Client: Which surface of the target does this nanobody cover?

Consultant: It covers a patch of helices and loops on gacA, a Rho GTPase-activating protein from Dictyostelium discoideum. All structures and outcomes here are computed predictions, not measurements.

Client: The target sequence is: MGSSSSKSSSSVTVASSIDYKAKPTIDELGTSNYSGGLEVSKNLLDFNLGEKPCPLKSVVQDQFTISNSSKTKLKFHFEPLQPKEFQLSFSPTSGSLDKGKSKTIKVKLMVNQKINTNHKVVLRVEGGASHFLTVKIRCETGVFGVDPNTLEHVEDEGFRVPYILALMKRSLIDNGGLQQEGIFRLAGEQTEIKRLKEAMNRNDFTSSTDINTVASLIKIWYRELPTPILNSIPTEKIFYSTDIDECVQSAKNLPEPQKSLLDWLMHLLLMVSSFSDVNKMTAQNLAIVVAPNLYDVSSSNPMEGLVLSQKCVQFLHNVLSHKVAVHKRESVAYEVLS

The starting nanobody is: QVQLVETGGGLVQPGGSLRLSCTASGFTFSSYWMNWVRQAPGKGLEWLSVISGSGGSTYYADSVKGRFTISRDNAKNTLYLQMNSLQPDDTAVYFCARGETRSSGWYFYFEYWGQGTQVTVSS

Predicted complex (target, then binder):
């Protein structure tokens, strides 16, 4: 009859008549119309990775038991899954289960990117009712306070940076941020900063007309990095080097991703400073308000902390001033040749 | 909501004096170091002075040392800048700014700024 080959003739036509949206149910996955068929110990695999950043590219595990309470041997298999956002595997993926026997199914999950979903898995059973398992995955990686290498990167004006930086820059520029008086100096409203930051962490951000909030969030993004980007520079180079060329060389010697993140930021600040007649933000002003977000000083002495903070401002000002000078020199050279 | 409001600016003749005030609200004032910063027409921001949360430590930029005195009254949530021997080069918008620290220690940056008060020194 048509059920004689469960591998080839079985389909997902045993429809999921049960709603899997945000409302997990046990009945649709643990109930059988057959008395004594295959039973599962749980039909919800809850990978709620919770209130901490998602452990991307790390394996998490769960398990459940299948039991054959029927009078016949049952064959089972899990229908294949190939979602892009995560890898999910069952061990064993298929097999047989003699009457009265139980078997433990190990489940492994690796999340490759941010996701919040209820994923349907079909356990096909020859000789019994098929089961639907709900795999609930909540991985709120966020884009703030995480290792930048875990974020998707895009090309932005020749720099490879986390996509959220490119979105924030586009939002600033598209909404007149380069001409905004006091940009990066004036803070956004605290409630709005919190609201928009949460939206960014949910991947629910494309643009905002609130220039000062977006500029604040660019600074916060750098400030909340697990390792601030200038902390990779030797202490003696960042605090004792007053020569512009030495500061520039130290910046060039940064490892990735710190070098690309700094270069991207310096290019943004170069663009802002080119409108300083309107926005009032010179290279010096920008260094004052931006540099403190790029270095974390381990000092229990407030006087030492103040001095080191001012040294870091001078370091960033030297790097930015050099980029301004190079930009002017290249512009003049181009005009002479053309 | 953190708020900083500067007052006390105005027009003064060279050699004169002014006292600026900055009223703070929305945070525990005595827990934060407080700063004065100015911006002269067509120039960048210039840090002037900082005072510790208790008021026990003060520091000044060379350009104002001996002429300006920073102080605070924690009971009134108010920061002050006494400016003496004012000269035309002191003409600027004066801002107060809350000193911020990072969780790993002391490192000052200024997230919260007032709207500023204009000081004009002219004869």
């Amino acid at each position: 009859m048509g059920s004689s080959s469960s591998k080839s003739s079985s389909s997902v036509t045993v429809a999921s008549s049960i709603d899997y949206k945000a409302k997990p149910t046990i009945d649709e996955l643990g109930t059988s119309n057959y008395s004594g068929g295959l039973e599962v110990s749980k039909n919800l695999l809850d990978f709620n990775l919770g209130e901490k950043p998602c452990p991307l590219k790390s394996v998490v595990q769960d398990q459940f038991t299948i039991s054959n309470s029927s009078k016949t041997k049952l064959k089972f298999h899990f229908e294949p899954l190939q979602p892009k956002e995560f890898q999910l595997s069952f061990s064993p993926t298929s097999g047989s289960l003699d009457k009265g026997k139980s078997k433990t199914i190990k489940v492994k999950l690796m999340v490759n990117q941010k996701i919040n979903t209820n994923h349907k898995v079909v356990l096909r059973v020859e000789g019994g009712a098929s089961h639907f398992l709900t795999v609930k995955i909540r991985c709120e990686t966020g884009v703030f306070g995480v290792d930048p290498n875990t974020l998707e990167h895009v090309e932005d004006e020749g720099f490879r940076v986390p996509y959220i930086l490119a979105l924030m820059k586009r939002s600033l520029i598209d909404n007149g941020g380069l001409q905004q008086e006091g940009i990066f100096r004036l803070a956004g409203e605290q409630t709005e900063i919190k609201r928009l930051k949460e939206a960014m962490n949910r991947n629910d951000f494309t643009s905002s007309t609130d220039i000062n909030t977006v500029a604040s969030l660019i600074k916060i993004w750098y400030r909340e990095l697990p390792t601030p980007i200038l902390n990779s520079i030797p202490t003696e180079k960042i605090f004792y080097s007053t020569d512009i060329d030495e500061c520039v060389q130290s910046a060039k010697n940064l490892p990735e991703p710190q070098k690309s993140l700094l270069d991207w930021l310096m290019h943004l600040l170069l663009m802002v400073s080119s409108f300083s007649d309107v926005n009032k933000m010179t290279a010096q002003n920008l260094a004052i308000v931006v540099a403190p977000n790029l270095y974390d000083v381990s000092s229990s002495n407030p006087m030492e902390g103040l001095v080191l903070s001012q040294k870091c401002v001078q370091f960033l000002h030297n790097v930015l001033s050099h980029k301004v000078a190079v930009h002017k020199r290249e512009s003049v050279a181009y005009e002479v040749l053309s | 909501q953190v708020q900083l409001v500067e007052t006390g600016g105005g027009l003064v003749q060279p050699g004169g004096s002014l006292r600026l005030s900055c009223t703070a609200s929305g945070f525990t004032f005595s827990s934060y170091w407080m700063n004065w910063v100015r911006q002269a027409p067509g120039k960048g921001l210039e840090w002037l002075s900082v005072i510790s949360g208790s008021g026990g430590s003060t520091y000044y930029a060379d350009s104002v040392k001996g002429r300006f005195t920073i102080s605070r009254d924690n009971a009134k949530n108010t920061l002050y800048l006494q400016m003496n021997s004012l000269q035309p080069d002191d003409t600027a918008v004066y801002f107060c700014a809350r000193g911020e620290t990072r969780s790993s220690g002391w490192y000052f940056y200024f997230e919260y700024w007032g709207q500023g008060t204009q000081v004009t020194v002219s004869s």

How do they meet?

Consultant: Mostly through the binder's CDR3 loop, which lies along target residues Pro292 to Ser309 and reaches Lys219 and Arg223. Numbering is sequential along each chain, not by an antibody scheme.

Client: Is Y107I/Y109W/E111Q likely to gain or lose affinity?

Consultant: Likely to lose it, so the starting design stays. Ile107 lacks the tyrosine's contacts with target Pro292, Tyr295 and Ser309, although Trp109 reaches them instead. Neutral Gln111 hydrogen-bonds to target Arg223 but gives up the salt bridges to it and Lys219. Any of these changes could contribute.

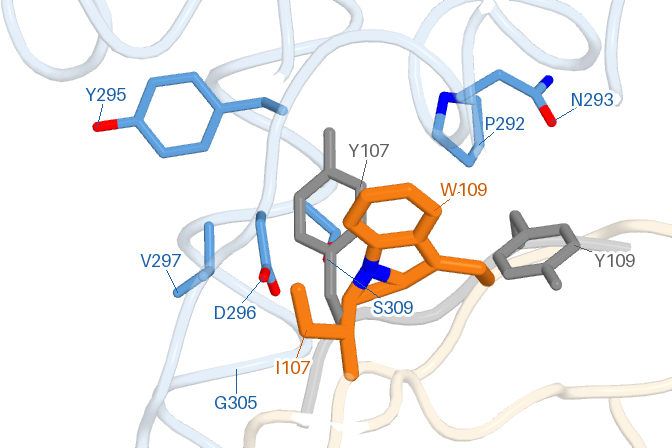
Y107I and Y109W near target Pro292, Tyr295 and Ser309, with old side chains gray, new ones orange and target residues blue. Only one of the repeated predictions is pictured each time, with dashes for its possible hydrogen bonds; some don't hold up in repeat predictions, and the text doesn't count them.

Client: Does W106Y/Y107W/F108Y outperform the starting design?

Consultant: Yes, it is predicted to, and it becomes the best design so far. Trp107 extends to target Phe239, Leu308 and Cys312 and hydrogen-bonds to the backbone of Pro292 and Tyr295. Tyr106 loses a backbone bond to target Ser299, while Tyr108 gains one to Ser309. Fuller packing at 107 may help, but the mutations come together.

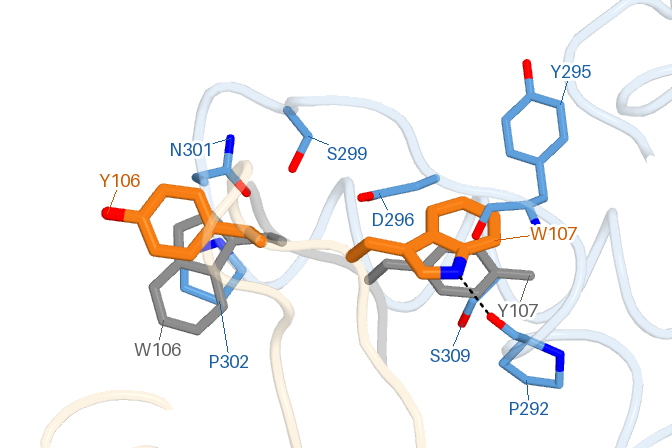
Y107W and W106Y near target Pro292, Tyr295 and Pro302.

Client: Would you keep W33Y/R102E or drop it?

Consultant: Drop it; predicted binding suffers badly. Binder Trp33 normally rests on target Pro302, while Arg102 pairs with target Asp296 and bonds to nearby backbone. Glutamate would plausibly repel that aspartate, but the mutant cannot be placed reliably, so its contacts are unknown.

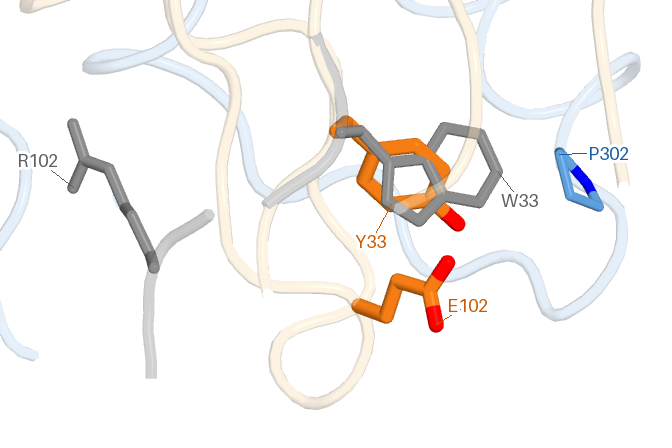
R102E and W33Y near target Pro302, with the old binder laid onto the new pose.

Client: What's Y106W/W107F/Y108F likely to do to binding?

Consultant: Likely nothing, so it is not adopted. Phe107 loses tryptophan's hydrogen bonds yet still touches target Pro292, Tyr295, Leu308 and Cys312. Trp106 adds a contact with target Ser299, and Phe108 one with Pro302. Gains and losses may cancel.

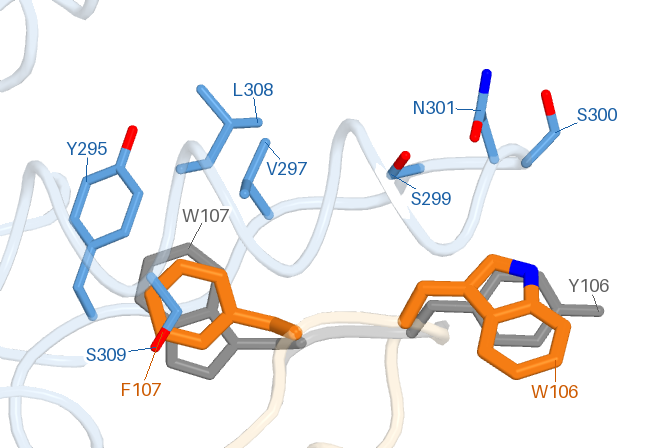
W107F and Y106W near target Tyr295, Ser299 and Leu308.

Client: Would T28E/W107F/F110W make a stronger or weaker binder?

Consultant: Neither; it is predicted to be comparable and is set aside. Phe107 retains most of the packing without the hydrogen bonds, and Trp110 settles against target Leu306, which Phe110 only grazes. Binder position 28, in CDR1, makes no lasting contact either way.

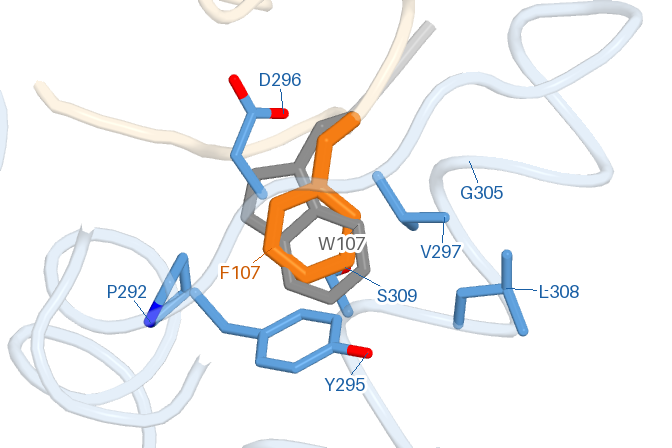
W107F near target Pro292, Tyr295 and Leu308.

Client: Should V50N/Y59V gain or lose affinity?

Consultant: It is likely to lose affinity. In CDR2, polar Asn50 only brushes target Leu306, where valine packs, and the smaller Val59 still meets target Met303. Framework contacts also shift, with Leu45 leaving target Asn285. Poorer cover of a hydrophobic patch is one possible cause.

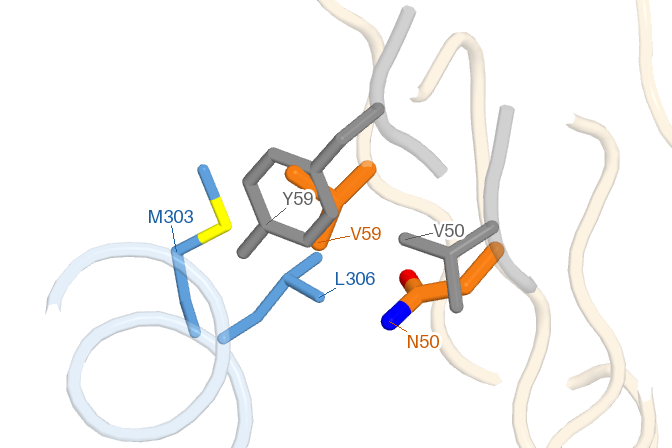
V50N and Y59V near target Met303 and Leu306.

Client: Does W107F/F110W outperform the best design so far?

Consultant: Yes, in the predictions, and both mutations carry forward. Phe107 sits among target Pro292, Tyr295, Val297, Leu308 and Cys312, while Trp110 now reaches target Ile288, a good hydrophobic partner for a broad ring. The earlier mutant that also carries T28E only ties, a difference that no direct contact at 28 explains.

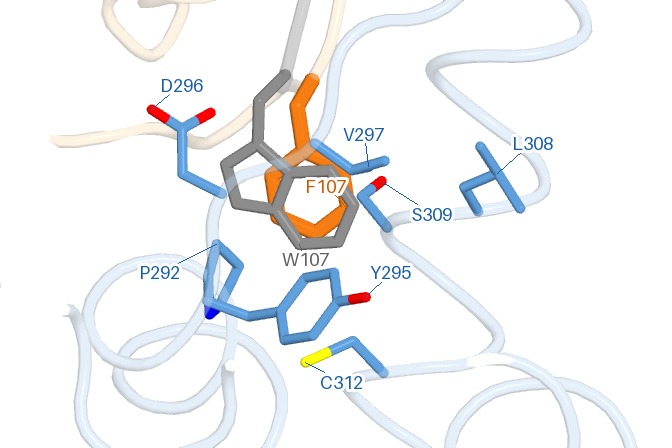
W107F near target Tyr295, Val297 and Cys312.

Client: Is V50S/R98K/Y106W one to keep or drop?

Consultant: Drop it; modelled binding suffers. Binder position 50 hardly meets the target before or after, and 98 has no stable contact. Trp106 gains a backbone bond to target Ser299 but leaves Ser300, and binder Leu45 loses target Asn285. The contacts single out no culprit.

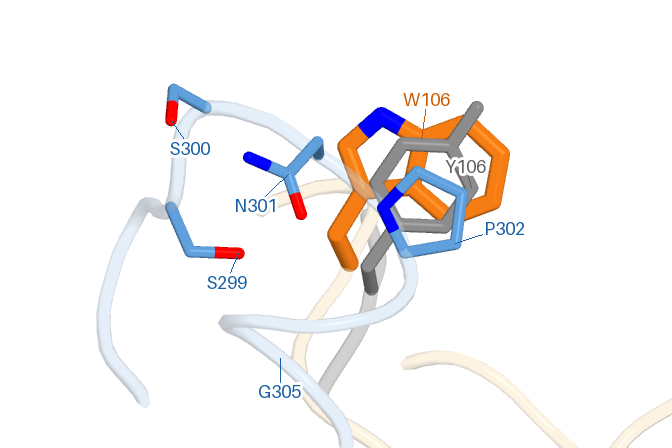
Y106W near target Ser299, Ser300 and Pro302.

Client: What's Y109W/W110F likely to do?

Consultant: Likely nothing to binding, so Tyr109 and Trp110 stay. Trp109 still lies against target Arg223 and Pro292, though without the hydrogen bond to Arg223, and Phe110 still reaches target Ile288. This pair of rings appears to preserve the packing.

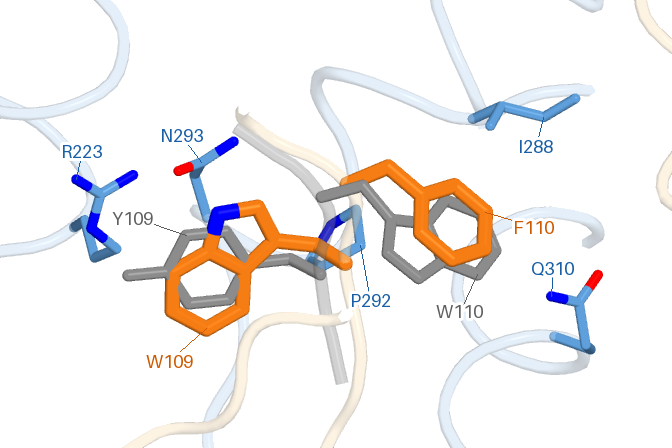
Y109W and W110F near target Arg223, Ile288 and Pro292.

Client: With Y108F alone, is the binder stronger or weaker?

Consultant: Stronger, by prediction, and the mutation is kept. Without the hydroxyl, the ring adds target Pro302 to its contacts with Gly305 and Leu306, and its backbone bonds to Ser309. Binder Tyr106 gains a backbone bond to target Ser299, although Glu111 loses its salt bridge to Arg223. This largely nonpolar spot seems to prefer the plain ring.

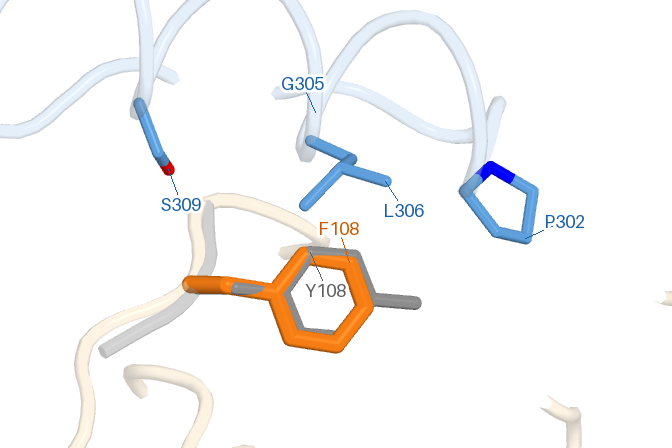
Y108F near target Pro302, Gly305, Leu306 and Ser309.

Client: Would you expect F107H to gain or lose affinity?

Consultant: I would expect a large loss. His107 hydrogen-bonds to target Tyr295 and the Val297 backbone, but gives up Pro292, Leu308, Ser309 and Cys312. As the only mutation, it suggests that polar bonds cannot replace hydrophobic filling of this pocket.

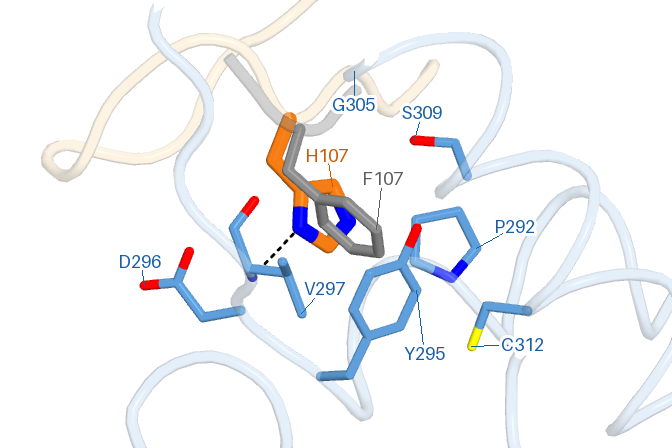
F107H near target Tyr295, Val297 and Cys312.

Client: Does T101Q/F108Y beat the best design so far?

Consultant: No, it is predicted to underperform slightly. Binder position 101 makes no persistent contact, and Tyr108 keeps phenylalanine's partners. However, neighbouring Tyr106 loses its backbone bond to target Ser299, so the hydroxyl may nudge the loop.

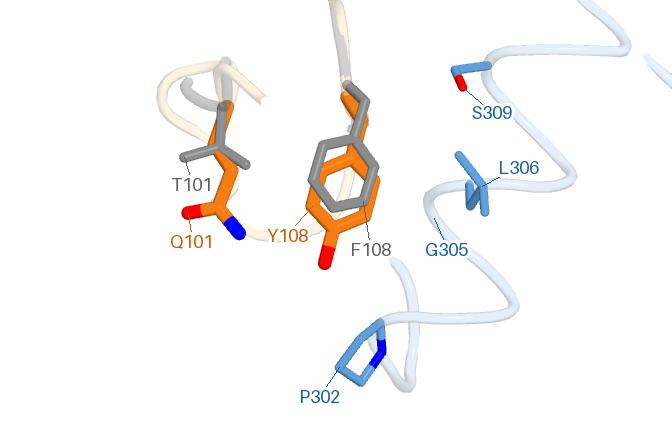
F108Y and T101Q, with target Pro302, Leu306 and Ser309.

Client: Would you keep or drop S103P/F108Y?

Consultant: Drop it; computed binding suffers. Tyr108 loses target Pro302, and Pro103 only skims target Ser3 and Asp296. New contacts with target Met1 apparently do not compensate. Proline may constrain the loop unfavorably, but its effect is not separated from the tyrosine's.

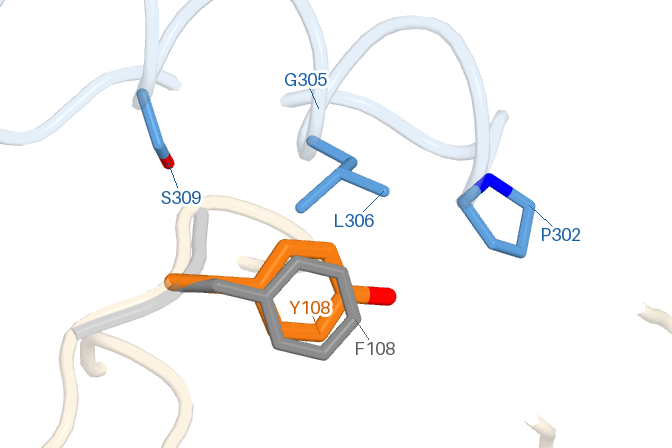
F108Y near target Pro302, Gly305 and Leu306.

Client: What's S104T likely to do to binding?

Consultant: Likely enhance it slightly, so it carries forward. Like serine, Thr104 hydrogen-bonds to target Asp296 and, through its backbone, to Ser298. Unchanged contacts do not explain the gain, though the branched side chain might steady the loop.

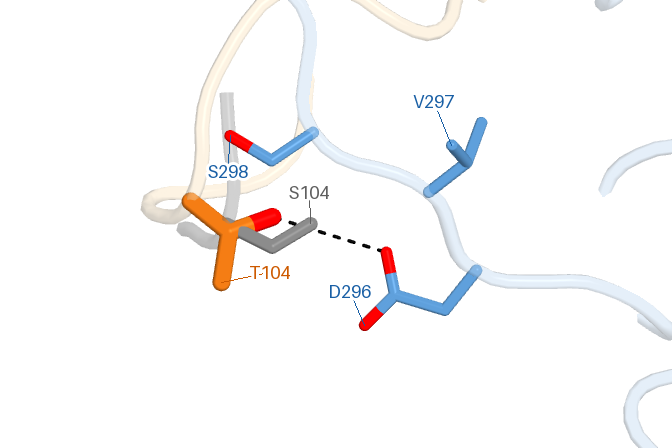
S104T near target Asp296, Val297 and Ser298.

Client: Would you call T28E/V50I a stronger or weaker binder?

Consultant: Slightly stronger, as modelled, and both mutations are kept. Glu28 has no lasting target contact, and Ile50, like valine, only grazes target Leu306. The contacts leave this small gain unexplained.

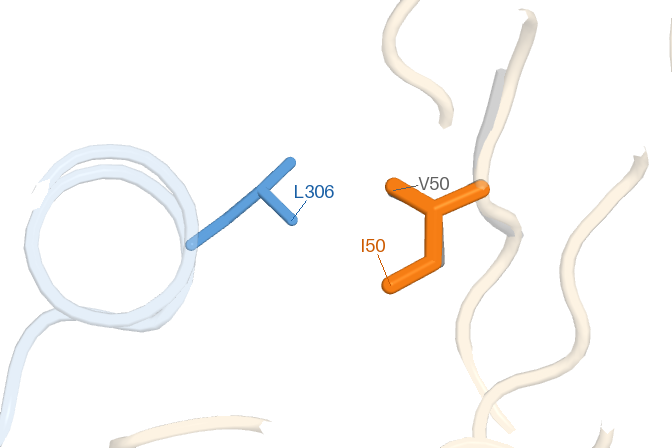
V50I near target Leu306.

Client: Is Y106Q/Y109W/W110M likely to gain or lose affinity?

Consultant: Likely to lose a great deal. Gln106 loses the backbone bond to target Ser299 and the close packing from there to Pro302. Met110 scarcely reaches target Ile288 and leaves Pro292, while Trp109 keeps its packing but not its hydrogen bond. Since Y109W is tolerated in an earlier mutant, removing the two rings is the likelier cause.

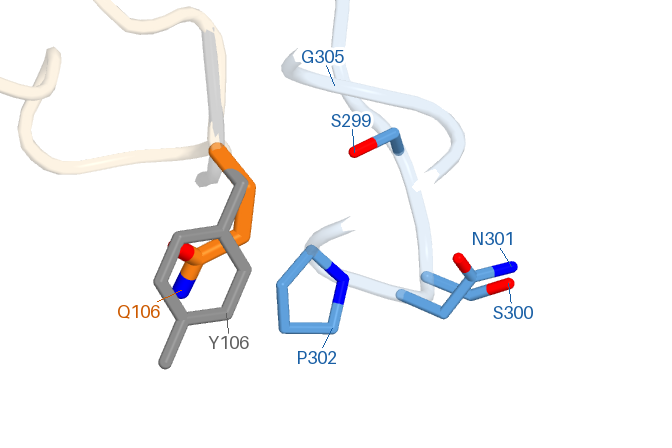
Y106Q near target Ser299, Asn301 and Pro302.

Client: Which design is best overall?

Consultant: The one carrying T28E/V50I/S104T/W106Y/Y107F/F110W relative to the start. It is predicted to bind far better, with a confidently modelled interface.

Its sequence is: QVQLVETGGGLVQPGGSLRLSCTASGFEFSSYWMNWVRQAPGKGLEWLSIISGSGGSTYYADSVKGRFTISRDNAKNTLYLQMNSLQPDDTAVYFCARGETRSTGYFFYWEYWGQGTQVTVSS

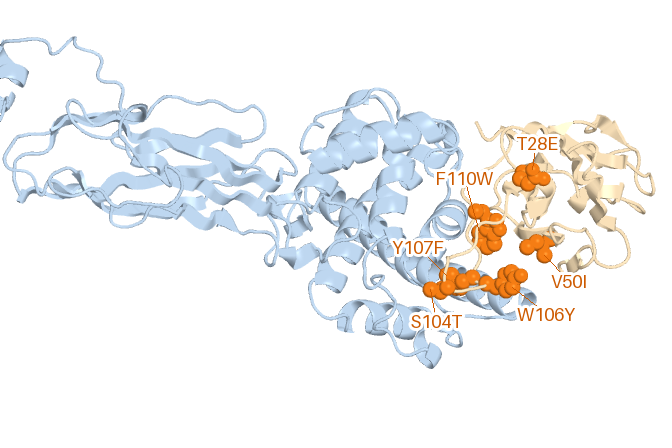
The final complex, with the target pale blue, the binder pale orange and side chains that differ from the start as orange spheres.

Client: What does this target want from a binder?

Consultant: The predictions favor a run of aromatic residues in CDR3. Phe107 fills the pocket formed by target Pro292, Tyr295, Val297, Leu308 and Cys312, where tryptophan also fits. Phenylalanine is preferred to tyrosine at 108, against target Pro302 and Leu306. Tyr106 lies along target Ser299 to Pro302, Tyr109 meets target Arg223, and Trp110 covers target Ile288.

Around that core, the favored design keeps polar anchors: Arg102 bonds to the target backbone, Thr104 to target Ser298, and Glu111 pairs with target Lys219. It also keeps a hydrophobic residue at binder position 50, and framework Leu45 against target Asn285 and Ile288.

The clearest thing to avoid is histidine at 107. On the evidence of combined mutations only, the predictions also disfavor reversing the charge at 102, placing proline at 103 or a polar residue at 50, and removing the rings at 106 and 110.